Designing a nanobody against an ArsR family regulator

The target is an ArsR family transcriptional regulator from Actinomycetota.

Target sequence: MMDRDPLSPETEALWRKLWELWQDNDEDDVILDSSRIEEIEDEIPELEGKVRTALAYLQRARYIQYRTGVGEEGLEPIVYDVYEPR

Starting nanobody, numbered sequentially along the chain: QVQLVESGGGLVQAGGSLRLSCAASGSLGDVDAIGWYRQAPGKERELVAAIDSNGNPDYADSVKGRFTISRDNAKNTVYLQMNSLKPEDTAVYYCNFIVFDPSRDDLSETSYWGKGTPVTVSS

Computed backbone of the complex, before any changes:
């Protein structure tokens, strides 16, 4: 069983948001384009300008997996696996 | 501090090939993603290729099948192999490293950019 560090409140909120998006997408890839990033920042103001770093942290702590794709506005994260929140 | 040094640009005839390199010097944090952007005169800068920390590449439609991004993690270097070049590929090419601090109390990210290397494709 992997040992996981506790998450900050804003990072936990991101994790739970990603779980909802991934479930709503029938566990298909969730593309985090600029519009989605803005939505996340609106919902979690503490992450303004920091969503990408928070994603990297969640992946290193093994709460999610994502890859990076080429979007029309630049690099866009694509979340393809999310550990289920309790 | 990190410096990015691009090389490999120049003048080439249409149909030709160039290989761009971008080497990071100094102490990098954890690299999340690397991109190659280009900007032609009077146009917006556009992302043409990306490679993530797991080595997964992706490309803009305009270059797919002609450009190949790769990285050498031991050398902190990213490459862009550009084949079947067209005059429309003429631009200044920039590498971009996205780096993060893995501390969960500090979510800051840093974006490093190279100075650019010009590529001219003549017909």
């Amino acid at each position: 069983m992997m040992d996981r560090d506790p998450l900050s409140p804003e990072t936990e909120a991101l994790w739970r948001k990603l779980w909802e998006l991934w479930q709503d997408n029938d566990e298909d890839d969730v593309i985090l384009d600029s519009s989605r990033i803005e939505e996340i920042e609106d919902e979690i103001p503490e992450l303004e300008g920091k969503v990408r770093t928070a994603l990297a942290y969640l992946q290193r702590a093994r709460y999610i997996q994502y890859r990076t794709g080429v979007g029309e506005e630049g690099l866009e994260p694509i979340v393809y696996d999310v550990y289920e929140p309790r | 501090q990190v410096q990015l040094v691009e090389s490999g640009g120049g003048l080439v005839q249409a149909g030709g090939s160039l290989r761009l390199s971008c080497a990071a010097s100094g102490s990098l944090g954890d690299v999340d993603a690397i991109g190659w952007y280009r900007q032609a005169p009077g146009k917006e800068r556009e992302l043409v290729a990306a490679i993530d920390s797991n080595g997964n590449p992706d490309y803009a439609d305009s270059v797919k099948g002609r450009f190949t991004i790769s990285r050498d993690n031991a050398k902190n270097t990213v490459y862009l192999q550009m084949n079947s070049l067209k005059p429309e590929d003429t631009a200044v090419y920039y590498c971009n490293f996205i780096v993060f601090d893995p501390s969960r109390d500090d979510l800051s990210e840093t974006s490093y950019w190279g100075k650019g290397t010009p590529v001219t494709v003549s017909s």

Nothing here has been measured at the bench; all structures and effects on binding are computed predictions.

The first mutant, Asn56Arg in CDR2, scores level with the starting design. The asparagine only grazes target Arg67, whereas the arginine lies against it, bringing like charges together. Binder Asp52 also loses its contact with Arg67 and its hydrogen bond to the backbone of target Thr68. These costs may cancel the added packing, and the change is not kept.

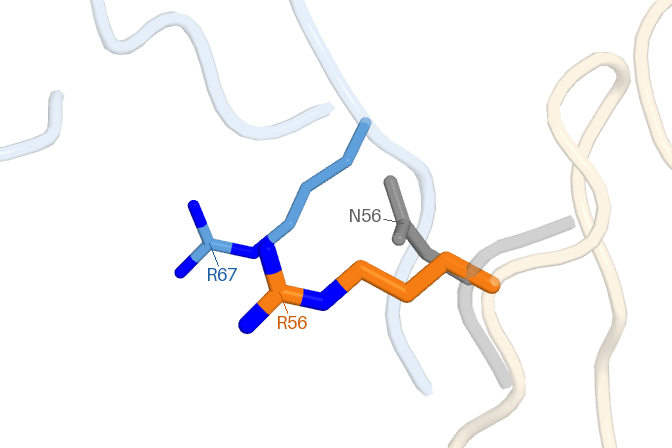
Asn56Arg beside target Arg67, with the old side chain in gray, the new one in orange and target residues in blue. The close-ups each come from a single predicted structure, whose polar contacts are dashed; a bond that most other predictions lack is treated as absent in the text.

Phe100Tyr, in CDR3, makes no real difference to the prediction. Either ring rests on Thr53 and Ala56 in a target helix, and the added hydroxyl finds no partner. The starting sequence remains the working design.

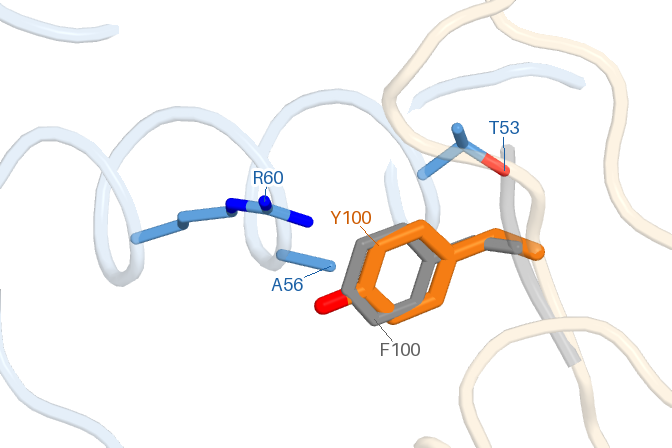
Phe100Tyr with target Thr53, Ala56 and Arg60.

Ala33Val, in CDR1, is predicted to stabilize the complex. Alanine reaches only target Thr68, while the branched valine also meets Leu75, plausibly filling a little hydrophobic space. Elsewhere, binder Glu109 gains a salt bridge to target Arg52, although binder Asp32 loses its hydrogen bond to target Tyr66 and binder Asp52 leaves target Arg67. Val33 joins the working design.

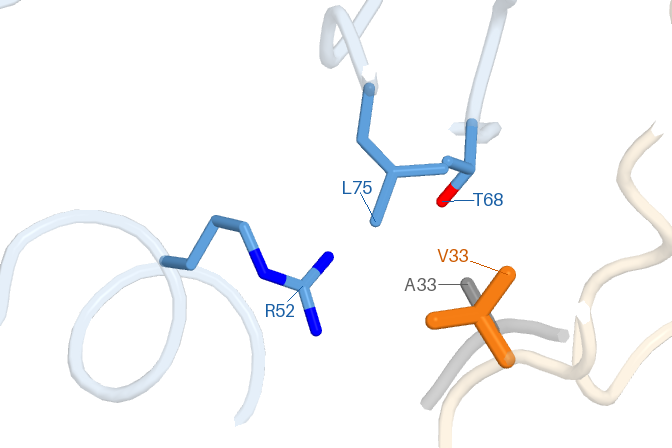
Ala33Val among target Arg52, Thr68 and Leu75.

On this new background, Asn56Arg comes out neither ahead nor behind. In place of the asparagine's glancing contact, the arginine lies along target Arg67 and hydrogen bonds to target Tyr80 and the Tyr66 backbone. Once more, however, binder Asp52 gives up its bond to the target Thr68 backbone. It looks like an even trade of polar contacts, and Asn56 stays.

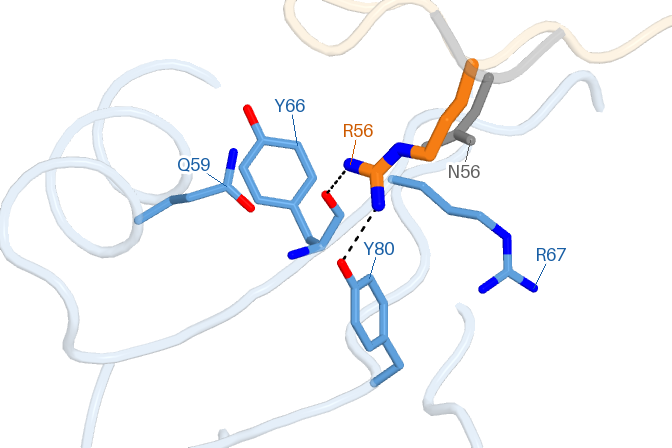
Asn56Arg with target Gln59, Tyr66, Arg67 and Tyr80.

Asp52Leu, in CDR2, scores far below the working design. The aspartate hydrogen bonds to the backbone of Thr68 in a target strand, something leucine cannot do despite its similar size. Losing that bond is a reasonable explanation, but the mutant cannot be placed reliably on the target, so there are no new contacts to interpret.

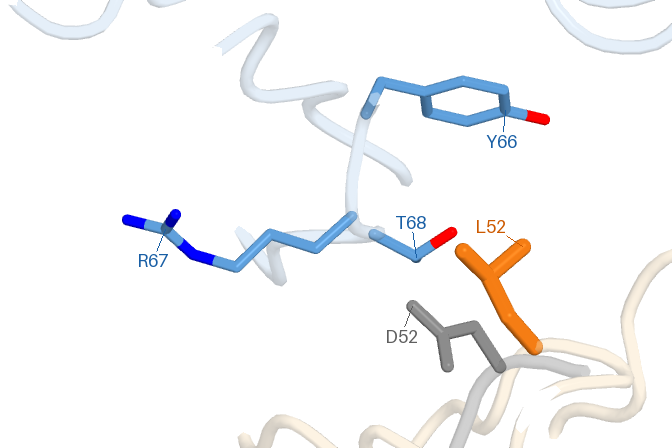
Asp52Leu near target Tyr66, Arg67 and Thr68.

With Tyr59Phe, also in CDR2, the prediction is essentially unchanged. Both rings merely brush target Val70, so the hydroxyl appears to contribute little to the interface. The tyrosine is retained.

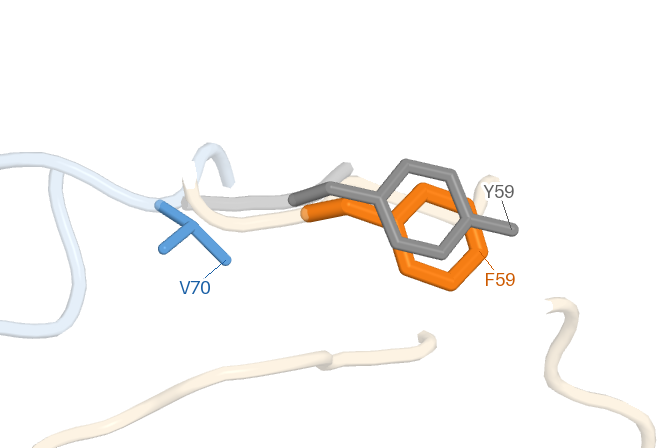
Tyr59Phe beside target Val70.

Phe100Tyr, now in the presence of Val33, is computed to be neutral. Here the phenylalanine rests on target Ala56, while the tyrosine also reaches Thr53 and hydrogen bonds to Arg60. Further hydrogen bonds link binder Asp32 to target Tyr66 and the backbone of binder Asp106 to target Lys50. The contacts do not explain why this brings no gain, and Phe100 stays.

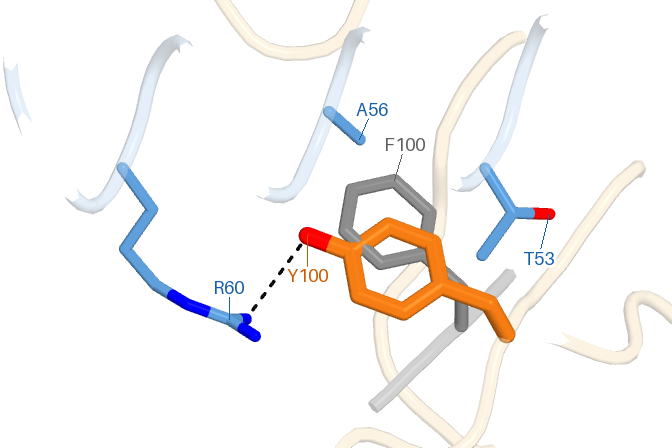
Phe100Tyr on the Val33 background, with target Thr53, Ala56 and Arg60.

The Tyr59Val mutant scores on a par with the working design. Valine skims target Val70 just as tyrosine does, and binder Asn56 settles against target Arg67. Even the ring seems dispensable at this peripheral position, but the change is not carried forward.

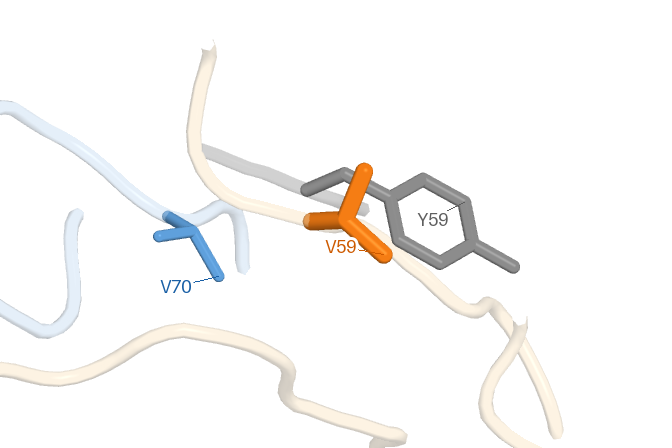
Tyr59Val next to target Val70.

Asp58Glu, in CDR2, is predicted to destabilize the complex severely. The aspartate fits against target Gly69 and Val70 and hydrogen bonds to the Val70 backbone; with glutamate, no trustworthy binding geometry emerges. Since the charge is the same, the likely issue is reach: an extra methylene may carry the carboxylate past its backbone partner. Asp58 is kept.

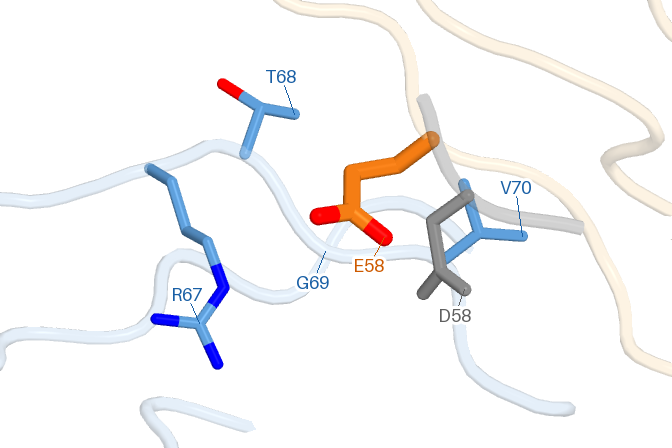
Asp58Glu along target Arg67, Thr68, Gly69 and Val70.

Ser108His, in CDR3, leaves the prediction about where it was. Serine and histidine alike make only marginal contact with target Thr53, so the larger side chain seems to find nothing to engage. The serine remains.

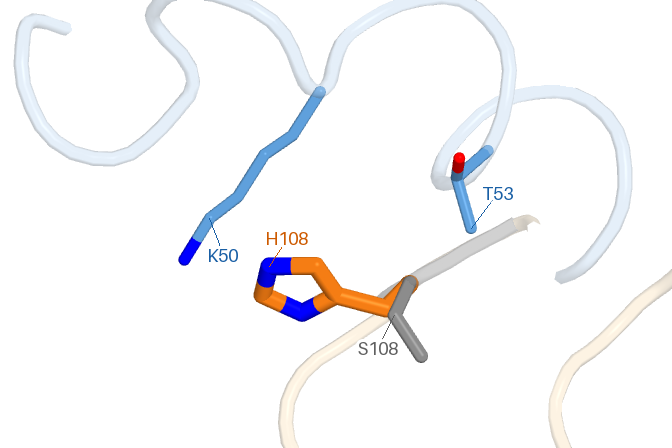
Ser108His near target Lys50 and Thr53.

Asp58Trp comes out behind in the prediction. The nanobody docks differently, with the tryptophan lying against target Glu72, Glu73 and Gly74 and hydrogen bonding to the Glu72 backbone. These contacts apparently do not make up for the aspartate's close fit to target Gly69 and Val70. Together with the glutamate result, this suggests that the site suits a short hydrogen bond acceptor.

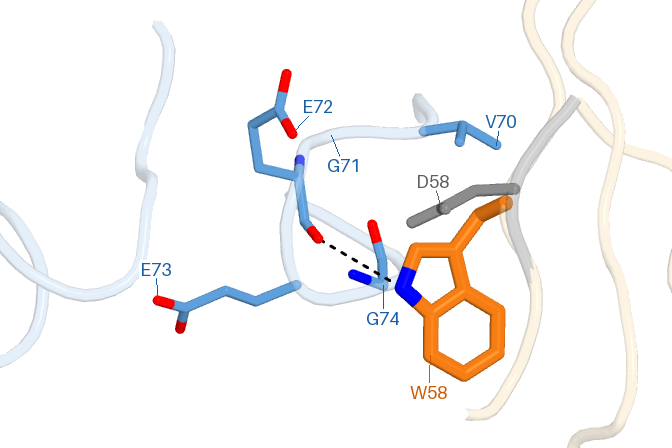
Asp58Trp with target Val70 through Gly74, the old binder superimposed on the new pose.

Val99Ile, in CDR3, is computed to be favorable. Neither side chain has a persistent contact with the target, so the effect is probably indirect, perhaps through the way the loop sits. Binder Phe100 gains contact with target Arg52, and its backbone now hydrogen bonds to target Arg60. Binder Asp32 moves its salt bridge from target Arg52 to Arg60, replacing binder Asp30 there, while binder Val33 loses touch with target Thr68. Which of these rearrangements matters is unclear. Ile99 enters the working design alongside Val33.

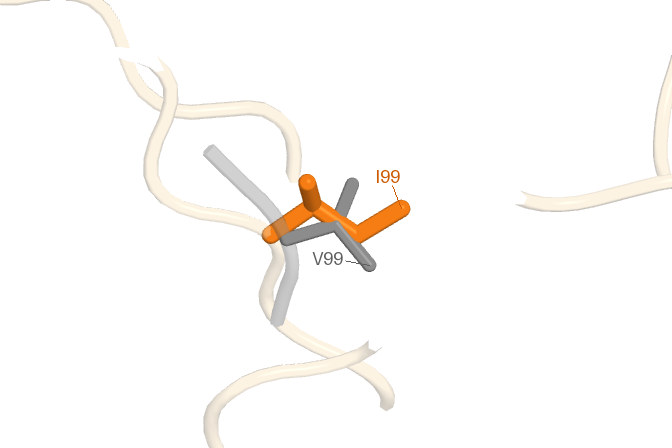
Val99Ile, with no target residue close enough to be drawn.

Asp52Phe falls far behind the working design in the prediction. The ring contacts target Thr68 and Leu75 but cannot make the aspartate's hydrogen bond to the Thr68 backbone, and the bond between the binder's Phe100 backbone and target Arg60 disappears too. As with leucine, hydrophobic surface seems a poor substitute for a polar contact here.

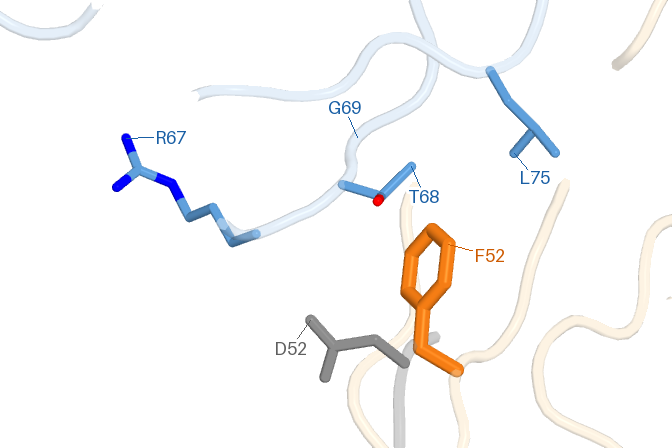
Asp52Phe among target Arg67, Thr68, Gly69 and Leu75.

Pro102Val, in CDR3, scores above the working design. Proline already sits against Thr53, Tyr57 and Arg60 on the target helix, and valine keeps these while adding Ala56. Nearby, the backbone of binder Leu107 gains a hydrogen bond to target Thr53, and binder Glu109 exchanges its own hydrogen bond to that threonine for simple packing. The benefit may come from fuller coverage of the helix, or from freeing the loop of proline's backbone constraint. Val102 is carried forward.

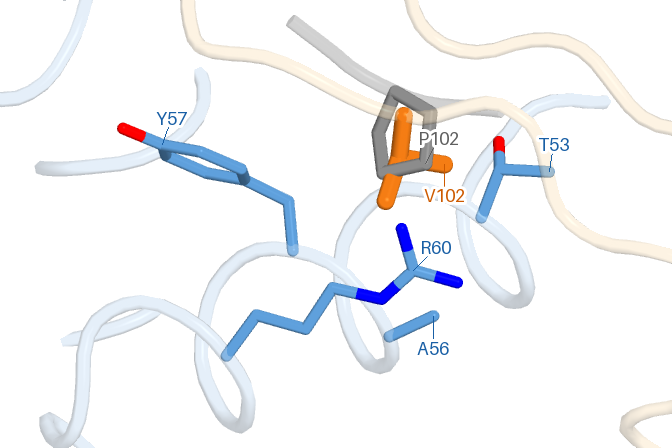
Pro102Val against target Thr53, Ala56, Tyr57 and Arg60.

Asp52Arg is computed to be unfavorable. The new binder arginine lies against target Tyr66 and Thr68, but hydrogen bonds to the backbone of Tyr66 instead of Thr68. Meanwhile target Arg60 loses its salt bridge with binder Asp32, its bond to the Phe100 backbone and its packing with Val102, gaining only a bond to the Val102 backbone. A long, positive side chain thus appears unable to stand in for the aspartate, which stays.

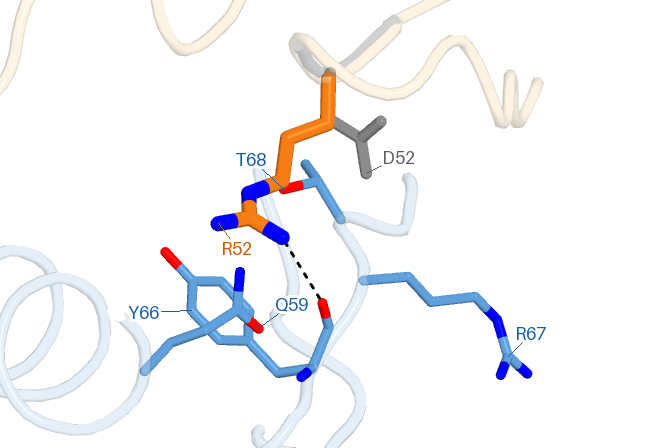
Asp52Arg with target Gln59, Tyr66, Arg67 and Thr68.

Ile98Pro, in CDR3, is predicted to destabilize the complex greatly. Isoleucine only lightly contacts target Arg52 and Leu75, and proline sits more firmly on Leu75, yet the nanobody shifts. Despite some new contacts, binder Asp32 loses its salt bridge to target Arg60 and binder Asp52 comes away from target Thr68. Proline lacks an amide hydrogen and restricts the backbone, so it may distort the base of CDR3. The change is dropped.

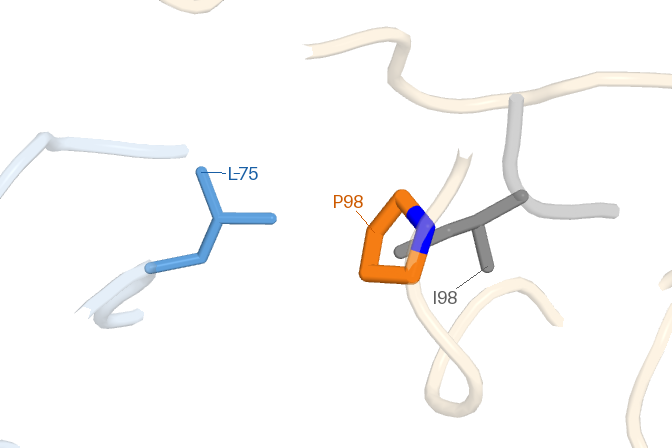
Ile98Pro beside target Leu75, the old binder superimposed on the new pose.

The best design overall carries Ala33Val, Val99Ile and Pro102Val. It scores far above the starting nanobody, and its interface is predicted with confidence.

Final sequence: QVQLVESGGGLVQAGGSLRLSCAASGSLGDVDVIGWYRQAPGKERELVAAIDSNGNPDYADSVKGRFTISRDNAKNTVYLQMNSLKPEDTAVYYCNFIIFDVSRDDLSETSYWGKGTPVTVSS

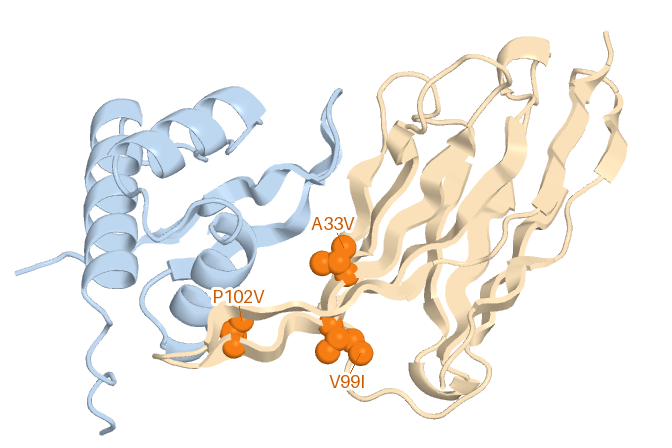
The whole final complex, with the target in pale blue, the binder in pale orange and the side chains that differ from the start as orange spheres.

Against this target, the predictions favor a binder that meets the strand with short polar side chains and the helix with mostly hydrophobic ones. On the strand, binder Asp52 and Asp58 hydrogen bond to the backbone of target Thr68 and Val70, and every replacement tried for either comes out behind. Next to them, binder Val33 and framework Leu47 supply aliphatic contact with target Leu75, and Leu47 also covers target Val70 and Gly74.

On the helix, the favored arrangement has an aromatic ring at binder position 100, a compact branched valine at 102 and leucine at 107, gathered around target Thr53, Ala54, Ala56 and Tyr57. Acidic residues complete this patch, with binder Asp32 paired to target Arg60 and binder Glu109 to target Arg52. Isoleucine is preferred to valine at binder position 99, even without a lasting target contact.

The changes tried at binder positions 56, 59 and 108 offer no predicted gain. The things to avoid are hydrophobic or longer side chains in place of binder Asp52 and Asp58, including even glutamate at 58, and proline at binder position 98.